# Fitting a minibinder to a C40 family peptidase

How do you hold on to a surface whose polar groups are already well served by water? That is the problem at this site on a C40 family peptidase from a Saprospiraceae bacterium. It mixes lysines and arginines, a loop rich in hydroxyls, and several aromatic rings, and a binder must repay the cost of any water it displaces. Every structure and binding effect we discuss is a computer prediction, with nothing measured.

Here is the target: MSKWFLLAFLIGFGCSSGKKIRTDKLANEASLRSDLVREASQYLGSKYRYGGSDQRGFDCSGLVFEVFKSHGILLPRSSHQQSTYGRMTSVEKVRVGDLIFFKQKGKVNHVAIVSKTRRDGIWVIHSTTSRGVIQENLRESRYWSQRIYASRDVLTARR

And here is our starting minibinder, 63 residues in three helices: DPYNKLLKGILGNDDLDFENFEDMYLFAKSEMKGAGLTDKEIREYAKQLLKEWKAYKAWKASQ

Predicted complex (target, then binder):
């Protein structure tokens, strides 16, 4: 039994798979949140399109649907249904990749992806009617900040 | 043309709703951010946008 062939084998790297799997899960969530925002950022400047969910144009929930689907997370298509998915969180505790939902006249009609949280506010990526997919600070938009309804974490402890 | 672009977007999105001028003004201010418009220009656009939107909603309800 040759140690050089066994060394090239290095089954020892594979034999630590249990520890690597736990490490990969912790790193995967942090990486997943970053990757989701990177994916959403690739769509910056895309046009708004009612009912749209690809690079030819997005509506608000279509952007969320596509970004999450491309990372193996299948959410409902409408913003209303998306707003009931995952774990409720407070707006003050949102993390990168969390969803913020907005209402008008008691109906959820808009959704945005949290792209960063800073002392100056919560930054989101969302598809907007005339500016398409943009990144902006919600505290600098009186229209949207007045309409915040709920926030959801759809990433932590998913099963 | 920022006005026509926003009008087209508003009429193409049945989920949008505007109760009064202030709603439309705040929406237009958000959507036209960076278009180089003065606040007076945005207010004038919001008046016309609300008029057109109401006319469209009335027409659509009659279909």
């Amino acid at each position: 039994m040759s140690k050089w062939f066994l060394l090239a084998f290095l089954i020892g790297f594979g034999c630590s798979s249990g520890k690597k799997i736990r490490t990969d899960k912790l790193a995967n969530e942090a990486s997943l949140r970053s990757d989701l925002v990177r994916e959403a950022s690739q769509y910056l400047g895309s046009k708004y399109r009612y009912g749209g969910s690809d690079q030819r144009g997005f509506d608000c929930s279509g952007l969320v649907f596509e970004v999450f689907k491309s990372h193996g997370i299948l959410l409902p298509r409408s913003s209303h249904q998306q707003s009931t998915y995952g774990r409720m969180t407070s707006v003050e505790k949102v993390r990168v990749g969390d969803l913020i939902f907005f209402k008008q006249k008691g109906k959820v009609n808009h959704v945005a992806i949290v792209s960063k949280t800073r002392r100056d506010g919560i930054w989101v990526i969302h598809s907007t009617t005339s500016r398409g997919v943009i990144q902006e600070n919600l505290r600098e938009s009186r229209y949207w900040s007045q309409r915040i309804y709920a926030s959801r974490d759809v990433l932590t402890a998913r099963r | 043309d920022p006005y026509n672009k926003l009008l087209k977007g508003i009429l193409g999105n049945d989920d949008l709703d505007f109760e009064n001028f202030e709603d439309m003004y705040l929406f237009a201010k958000s959507e036209m951010k960076g278009a180089g418009l003065t606040d007076k220009e945005i207010r004038e656009y919001a008046k016309q946008l609300l008029k057109e939107w109401k006319a469209y909603k009335a027409w659509k309800a009659s279909q």

Y48, Y50 and all residues numbered above 100 are the target's; the others we name are the binder's. Initially, the binder's second helix lays L26 and F27 against Y143, pairs D23 with R147, and hydrogen-bonds through E31 to T129 and S130. The preceding loop reaches Y48, Y50, Q104 and K105. Each candidate is built from the incumbent, the best design so far, and judged against it.

## The second helix and the loop before it

We begin with F18S and F27M, whose predicted effect on binding is strongly negative. F27 rests against the target's Y143, and F18, in the loop, brushes the same ring. With both aromatics gone, no reliable complex emerges. Lost ring contact is a plausible cause, though we cannot apportion it.

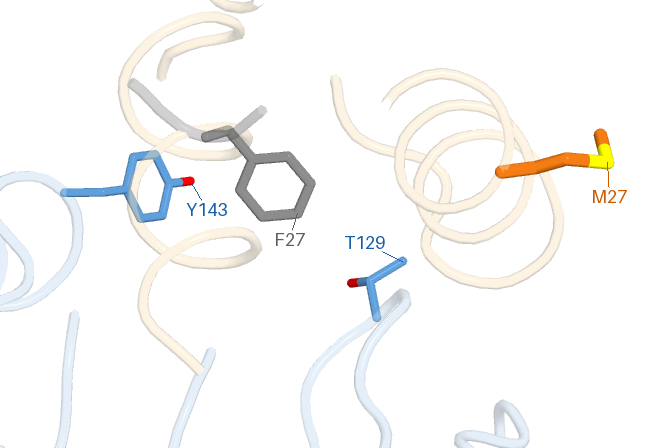
F27M near T129 and Y143, overlaid on the earlier pose; in these close-ups, old side chains are gray, new ones orange and target residues blue. These views use one predicted model apiece and draw its polar contacts as dashes; the text counts only contacts that most of the models share.

The combination L6K, D14E and D17E is computed to be very unfavorable for binding. D17 forms a salt bridge with K105, while L6 and D14 only graze the target. The glutamates preserve charge, yet the candidate finds no dependable placement. Their extra length may matter, as may the new charge in the first helix.

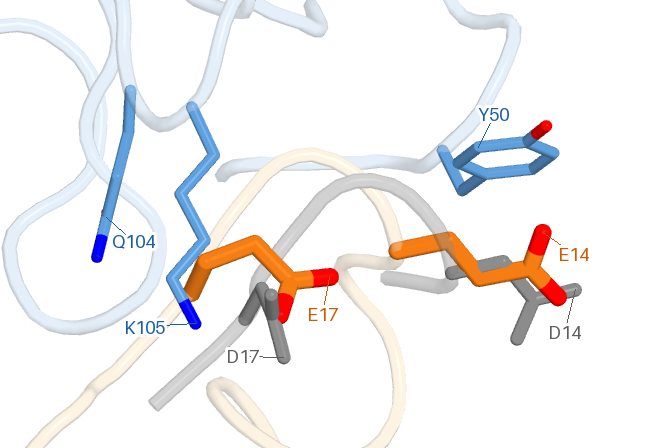
D17E and D14E with the target's Y50, Q104 and K105.

On the matter of G12N and Y56H, predicted binding improves. Position 12, in the first helix, skims Y50 before and after, and position 56, in the third, makes no lasting contact. Elsewhere, K33 gains a hydrogen bond to the backbone of E140, so the benefit may be indirect. Both mutations enter the incumbent.

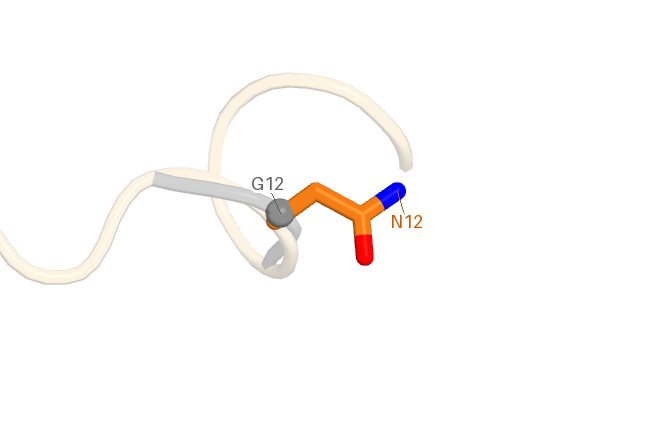
G12N, with no target residue near enough to draw.

In the D17V, F27Y, E31Q variant, the modelled bond with the target is far weaker than in the incumbent. Valine cannot keep the salt bridge to K105, tyrosine adds a hydroxyl near Y143, and glutamine neutralizes the carboxylate facing T129 and S130. The binding mode becomes uncertain, and any of these could be responsible.

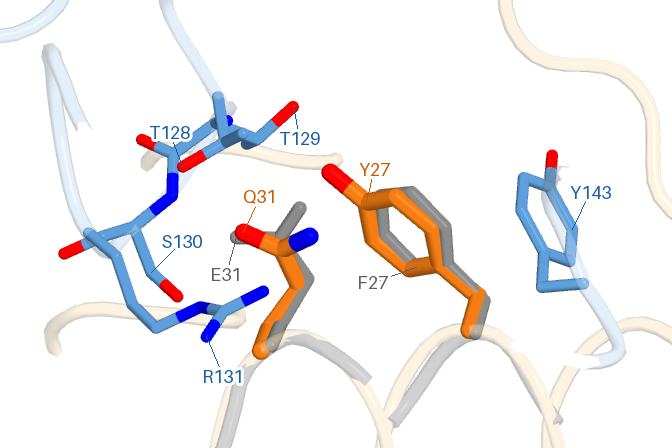
E31Q and F27Y overlaid on the earlier pose, with T128 to R131 and Y143.

Next we compare N12G, T38S and W53Y with the incumbent, and the computed outcome is flat. Position 12 still skims Y50, and the other two stay off the interface. F18 gains contact with Y143 and S30 with S141, while L6 loses S130. We keep the incumbent, with a hint that asparagine at 12 is not essential.

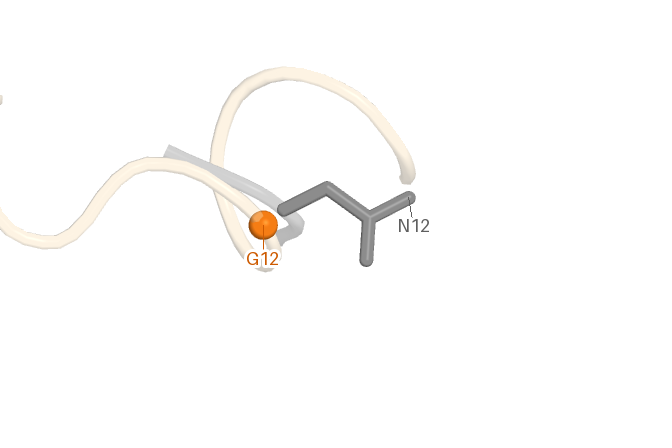
N12G, with no target residue within drawing range.

## Charges and hydrogen bonds along the second helix

Against the incumbent, F21Y, E22K and S30D likely win on binding. D30 keeps serine's backbone hydrogen bond to R131 and also nestles against S141, hydrogen-bonding to it. Y21 makes no steady contact, and K22 trades a salt bridge with R142 for a nearby like charge, ordinarily a penalty. Meanwhile D15, F18 and F27 gain contacts and E19 loses one. Aspartate is a tempting explanation, but it is not tested alone; all three go forward.

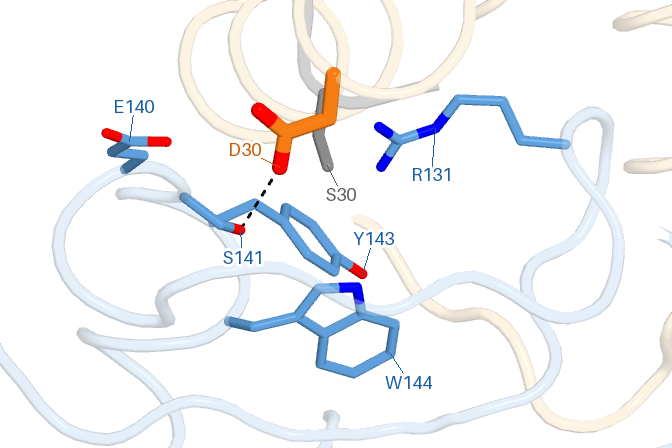
S30D among the target's R131, E140, S141, Y143 and W144.

The predicted effect of L16T and D23K is sharply negative. L16 only brushes Q104 and T129, but D23 is the salt-bridge partner of R147. Lysine would face that arginine with another positive charge, which may be why no convincing complex forms.

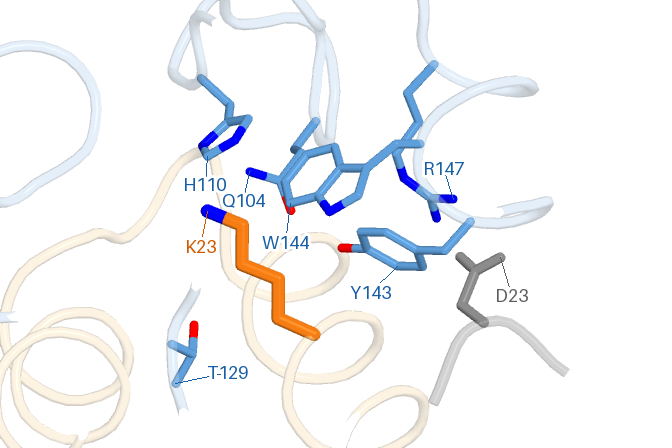
D23K overlaid on the earlier pose, with Q104, Y143, W144 and R147 among its neighbors.

F27I with E31I is expected to be highly unfavorable for binding. F27 now lies against both T129 and Y143, and E31 hydrogen-bonds to the backbone from T129 to R131. Isoleucine offers neither a flat ring nor a polar tip, and the model cannot settle on a binding mode.

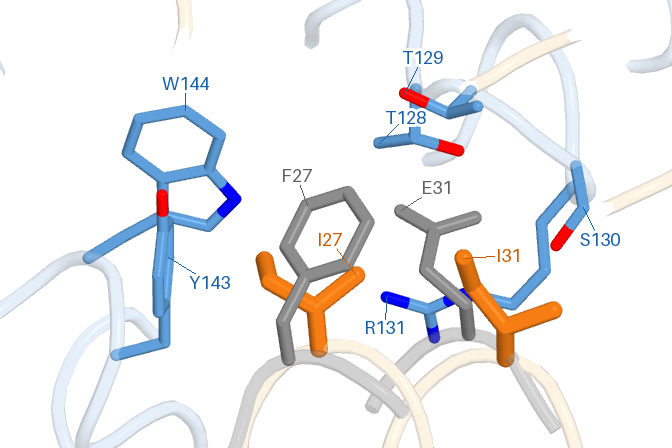
E31I and F27I overlaid on the earlier pose, beside T128 to R131, Y143 and W144.

With L6S and D30Q, predicted binding suffers badly. Serine shrinks a leucine that lightly touches T129 and S130, and glutamine puts a longer, neutral group where D30 meets S141. No trustworthy pose remains, perhaps because one or both positions need a close fit.

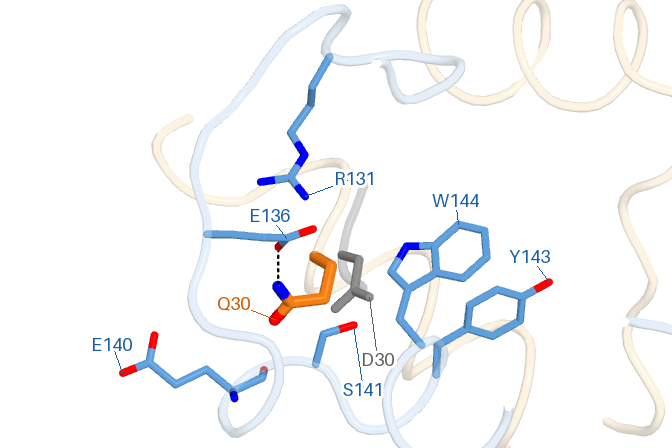
D30Q with the target's R131, S141 and neighboring residues.

In the F27W, K33R variant, the computed bond is much weaker than in the incumbent, and its geometry is unresolved. Tryptophan may be too bulky for the space by T129 and Y143. Arginine, just past the helix, keeps K33's positive charge near R131 but reshapes the group that bonds to the E140 backbone.

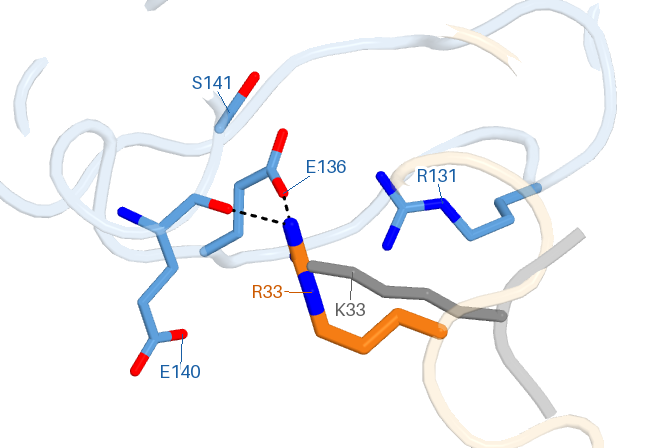
K33R beside R131, E136, E140 and S141.

## Around the target's Y143 and T129, and behind the contact face

We compute L16E with F27Y, and the outcome is strongly negative for binding. Yet E16, replacing a marginal contact, hydrogen-bonds to Y143, while Y27 keeps phenylalanine's contacts, hydrogen-bonds to T129 and reaches W144. E31 even gains a salt bridge to R131, although D15 and K33 lose contacts. Perhaps the new bonds fail to repay the cost of burying polar groups.

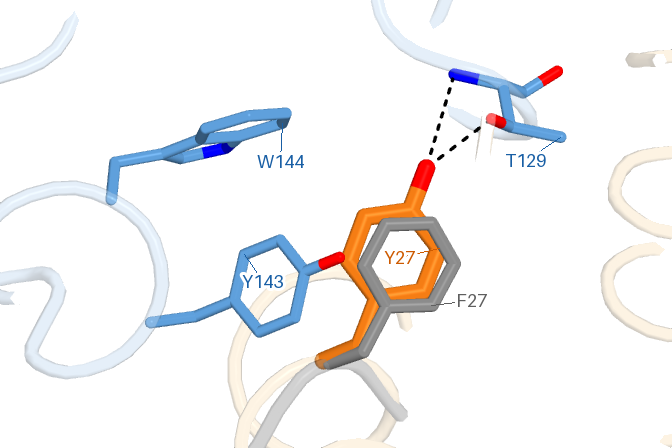
F27Y with T129, Y143 and W144.

Against the incumbent, M32F and Y45H likely come out ahead on binding. Neither position, in the second and third helices respectively, touches the target steadily before or after. Elsewhere, L6 settles against T129, E19 returns to K105, and D23 adds a hydrogen bond to Q104. A subtle repacking of the binder could explain this. Both mutations are kept.

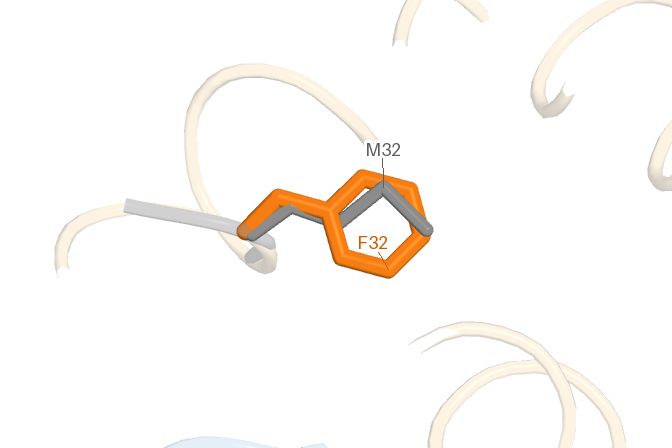
M32F, with no target residue close enough to show.

The modelled effect of D23N and F27Y is heavily negative. Asparagine might preserve D23's hydrogen bond to Q104 but cannot form its salt bridge with R147, and tyrosine again brings a hydroxyl toward T129. With no credible pose, we cannot separate their effects.

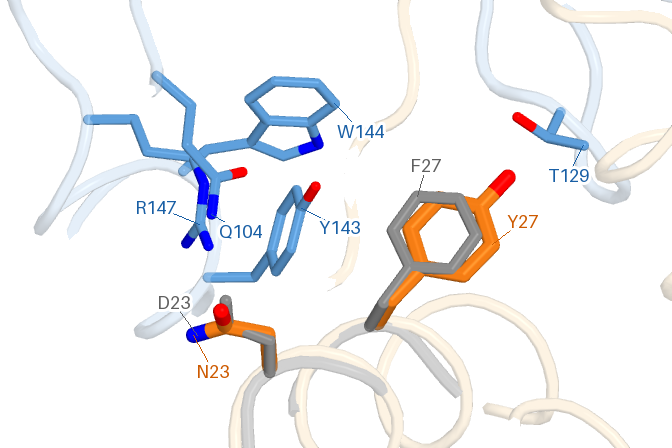
F27Y and D23N overlaid on the earlier pose, with Q104, T129, Y143, W144 and R147.

G9L with E31T is predicted to be deeply unfavorable for binding. Leucine adds bulk where the first helix passes close to T129, and threonine is probably too short to reproduce E31's bonds to S130 and R131. The candidate has no well-defined place on the target.

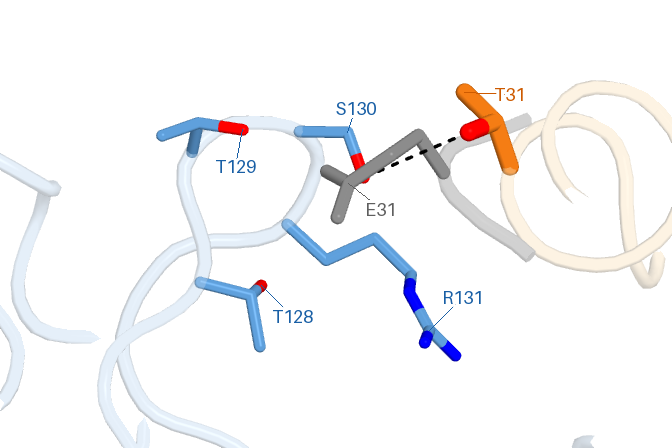
E31T facing the target's T128 to R131.

As for N13L, E19I and F27Y, computed binding suffers greatly. L13 touches Y48 but gives up asparagine's hydrogen bond to it and the contact with Y50. I19 still leans on K105, now without a complementary charge. Y27 again bonds to T129 and reaches W144, while E31 loses its bond to the R131 backbone. Once more, an added hydrogen bond is no guarantee.

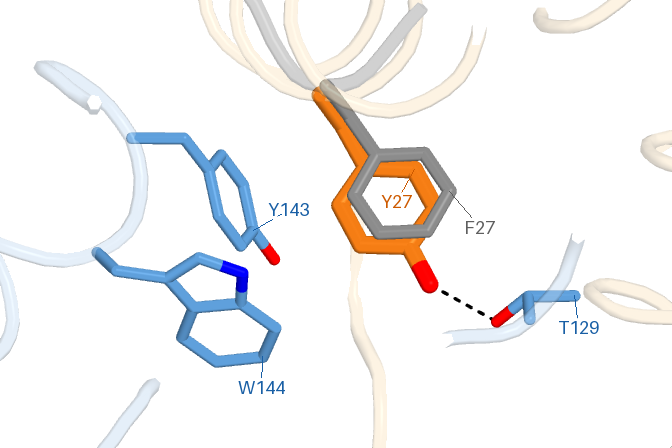
F27Y against T129, Y143 and W144.

## The flanks and center of the interface

In the N12S, F27L variant, the predicted bond is far weaker than in the incumbent. S12 stays peripheral, brushing Y48 as well as Y50. L27 retains Y143 but loses T129, suggesting that leucine covers this surface less well than a ring. D30 gains a bond to the Y143 backbone, while E31 and K33 each lose contact.

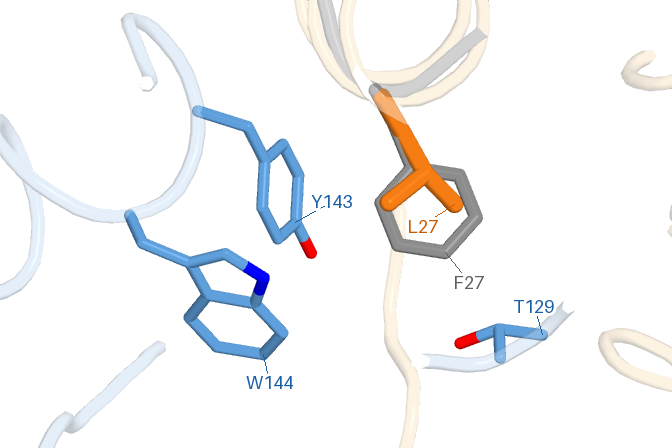
F27L with T129, Y143 and W144.

For I10L, D15P and K22V, the computed outcome is flat. Position 10 grazes T129 either way. P15 gives up a salt bridge with K107, keeps the backbone bond to N109 and meets Y50, while N13 shifts from Y50 toward Y48 and T129. V22 removes the like charge near R142. Gains and losses may cancel, and the incumbent stays.

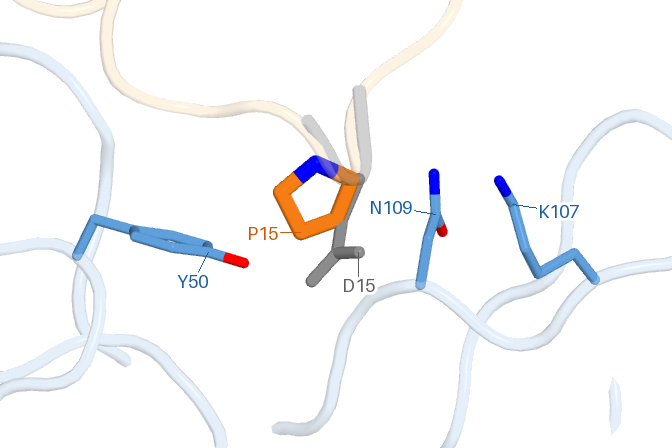
D15P with Y50, K107 and N109.

Against the incumbent, N12G, L26E and D30S likely lose on binding by a wide margin. G12 still skims Y50. E26 touches R142 but loses leucine's contact with Y143; S30 bonds to R131 but leaves S141; and D23 lets go of Q104. Since N12G appeared earlier in a tie, suspicion falls on the other two.

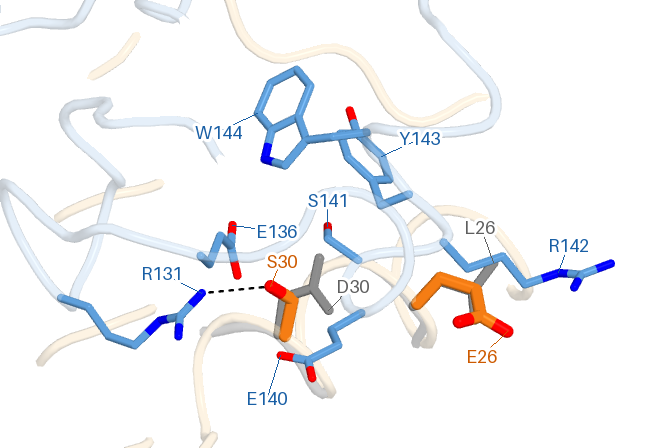
D30S and L26E with R131, S141, R142, Y143 and their neighbors.

## What this target asks of a binder

The best design overall carries G12N, F21Y, E22K, S30D, M32F, Y45H and Y56H. It is predicted to bind far better than the start, with a confidently modelled interface.

Its sequence is: DPYNKLLKGILNNDDLDFENYKDMYLFAKDEFKGAGLTDKEIREHAKQLLKEWKAHKAWKASQ

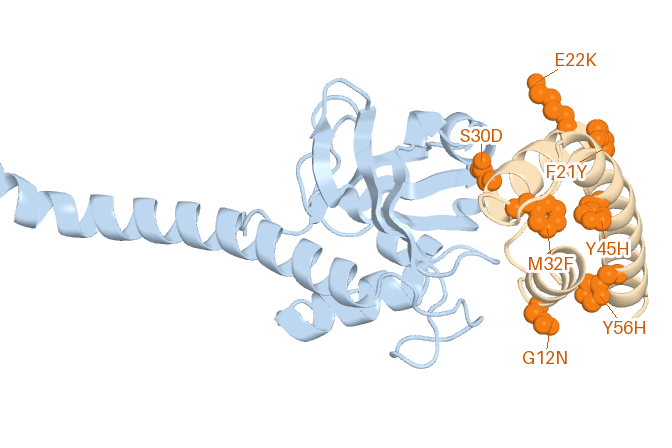
The final complex, target pale blue and binder pale orange, with side chains that differ from the start as orange spheres.

Because the mutations came in groups, our lessons are inferences. The predictions favor a hydrophobic center on the second helix: leucine at 26 against R142 and Y143, and phenylalanine at 27 between T129 and Y143. Around it they favor carboxylates of the appropriate reach: D23 for R147 and Q104, D30 for S141, and E31 for S130 and the neighboring backbone. On the flanks, the preferred design keeps L6 against T129 and S130, N13 bonded to Y48, and an acidic loop beside K105 and K107, although positions 12, 15 and 22 appear more forgiving.

The predictions argue against removing the charge at 23, 30 or 31, and against replacing F27. Every candidate with methionine, isoleucine, leucine, tryptophan or tyrosine there is computed to bind far worse, even when the tyrosine makes extra hydrogen bonds.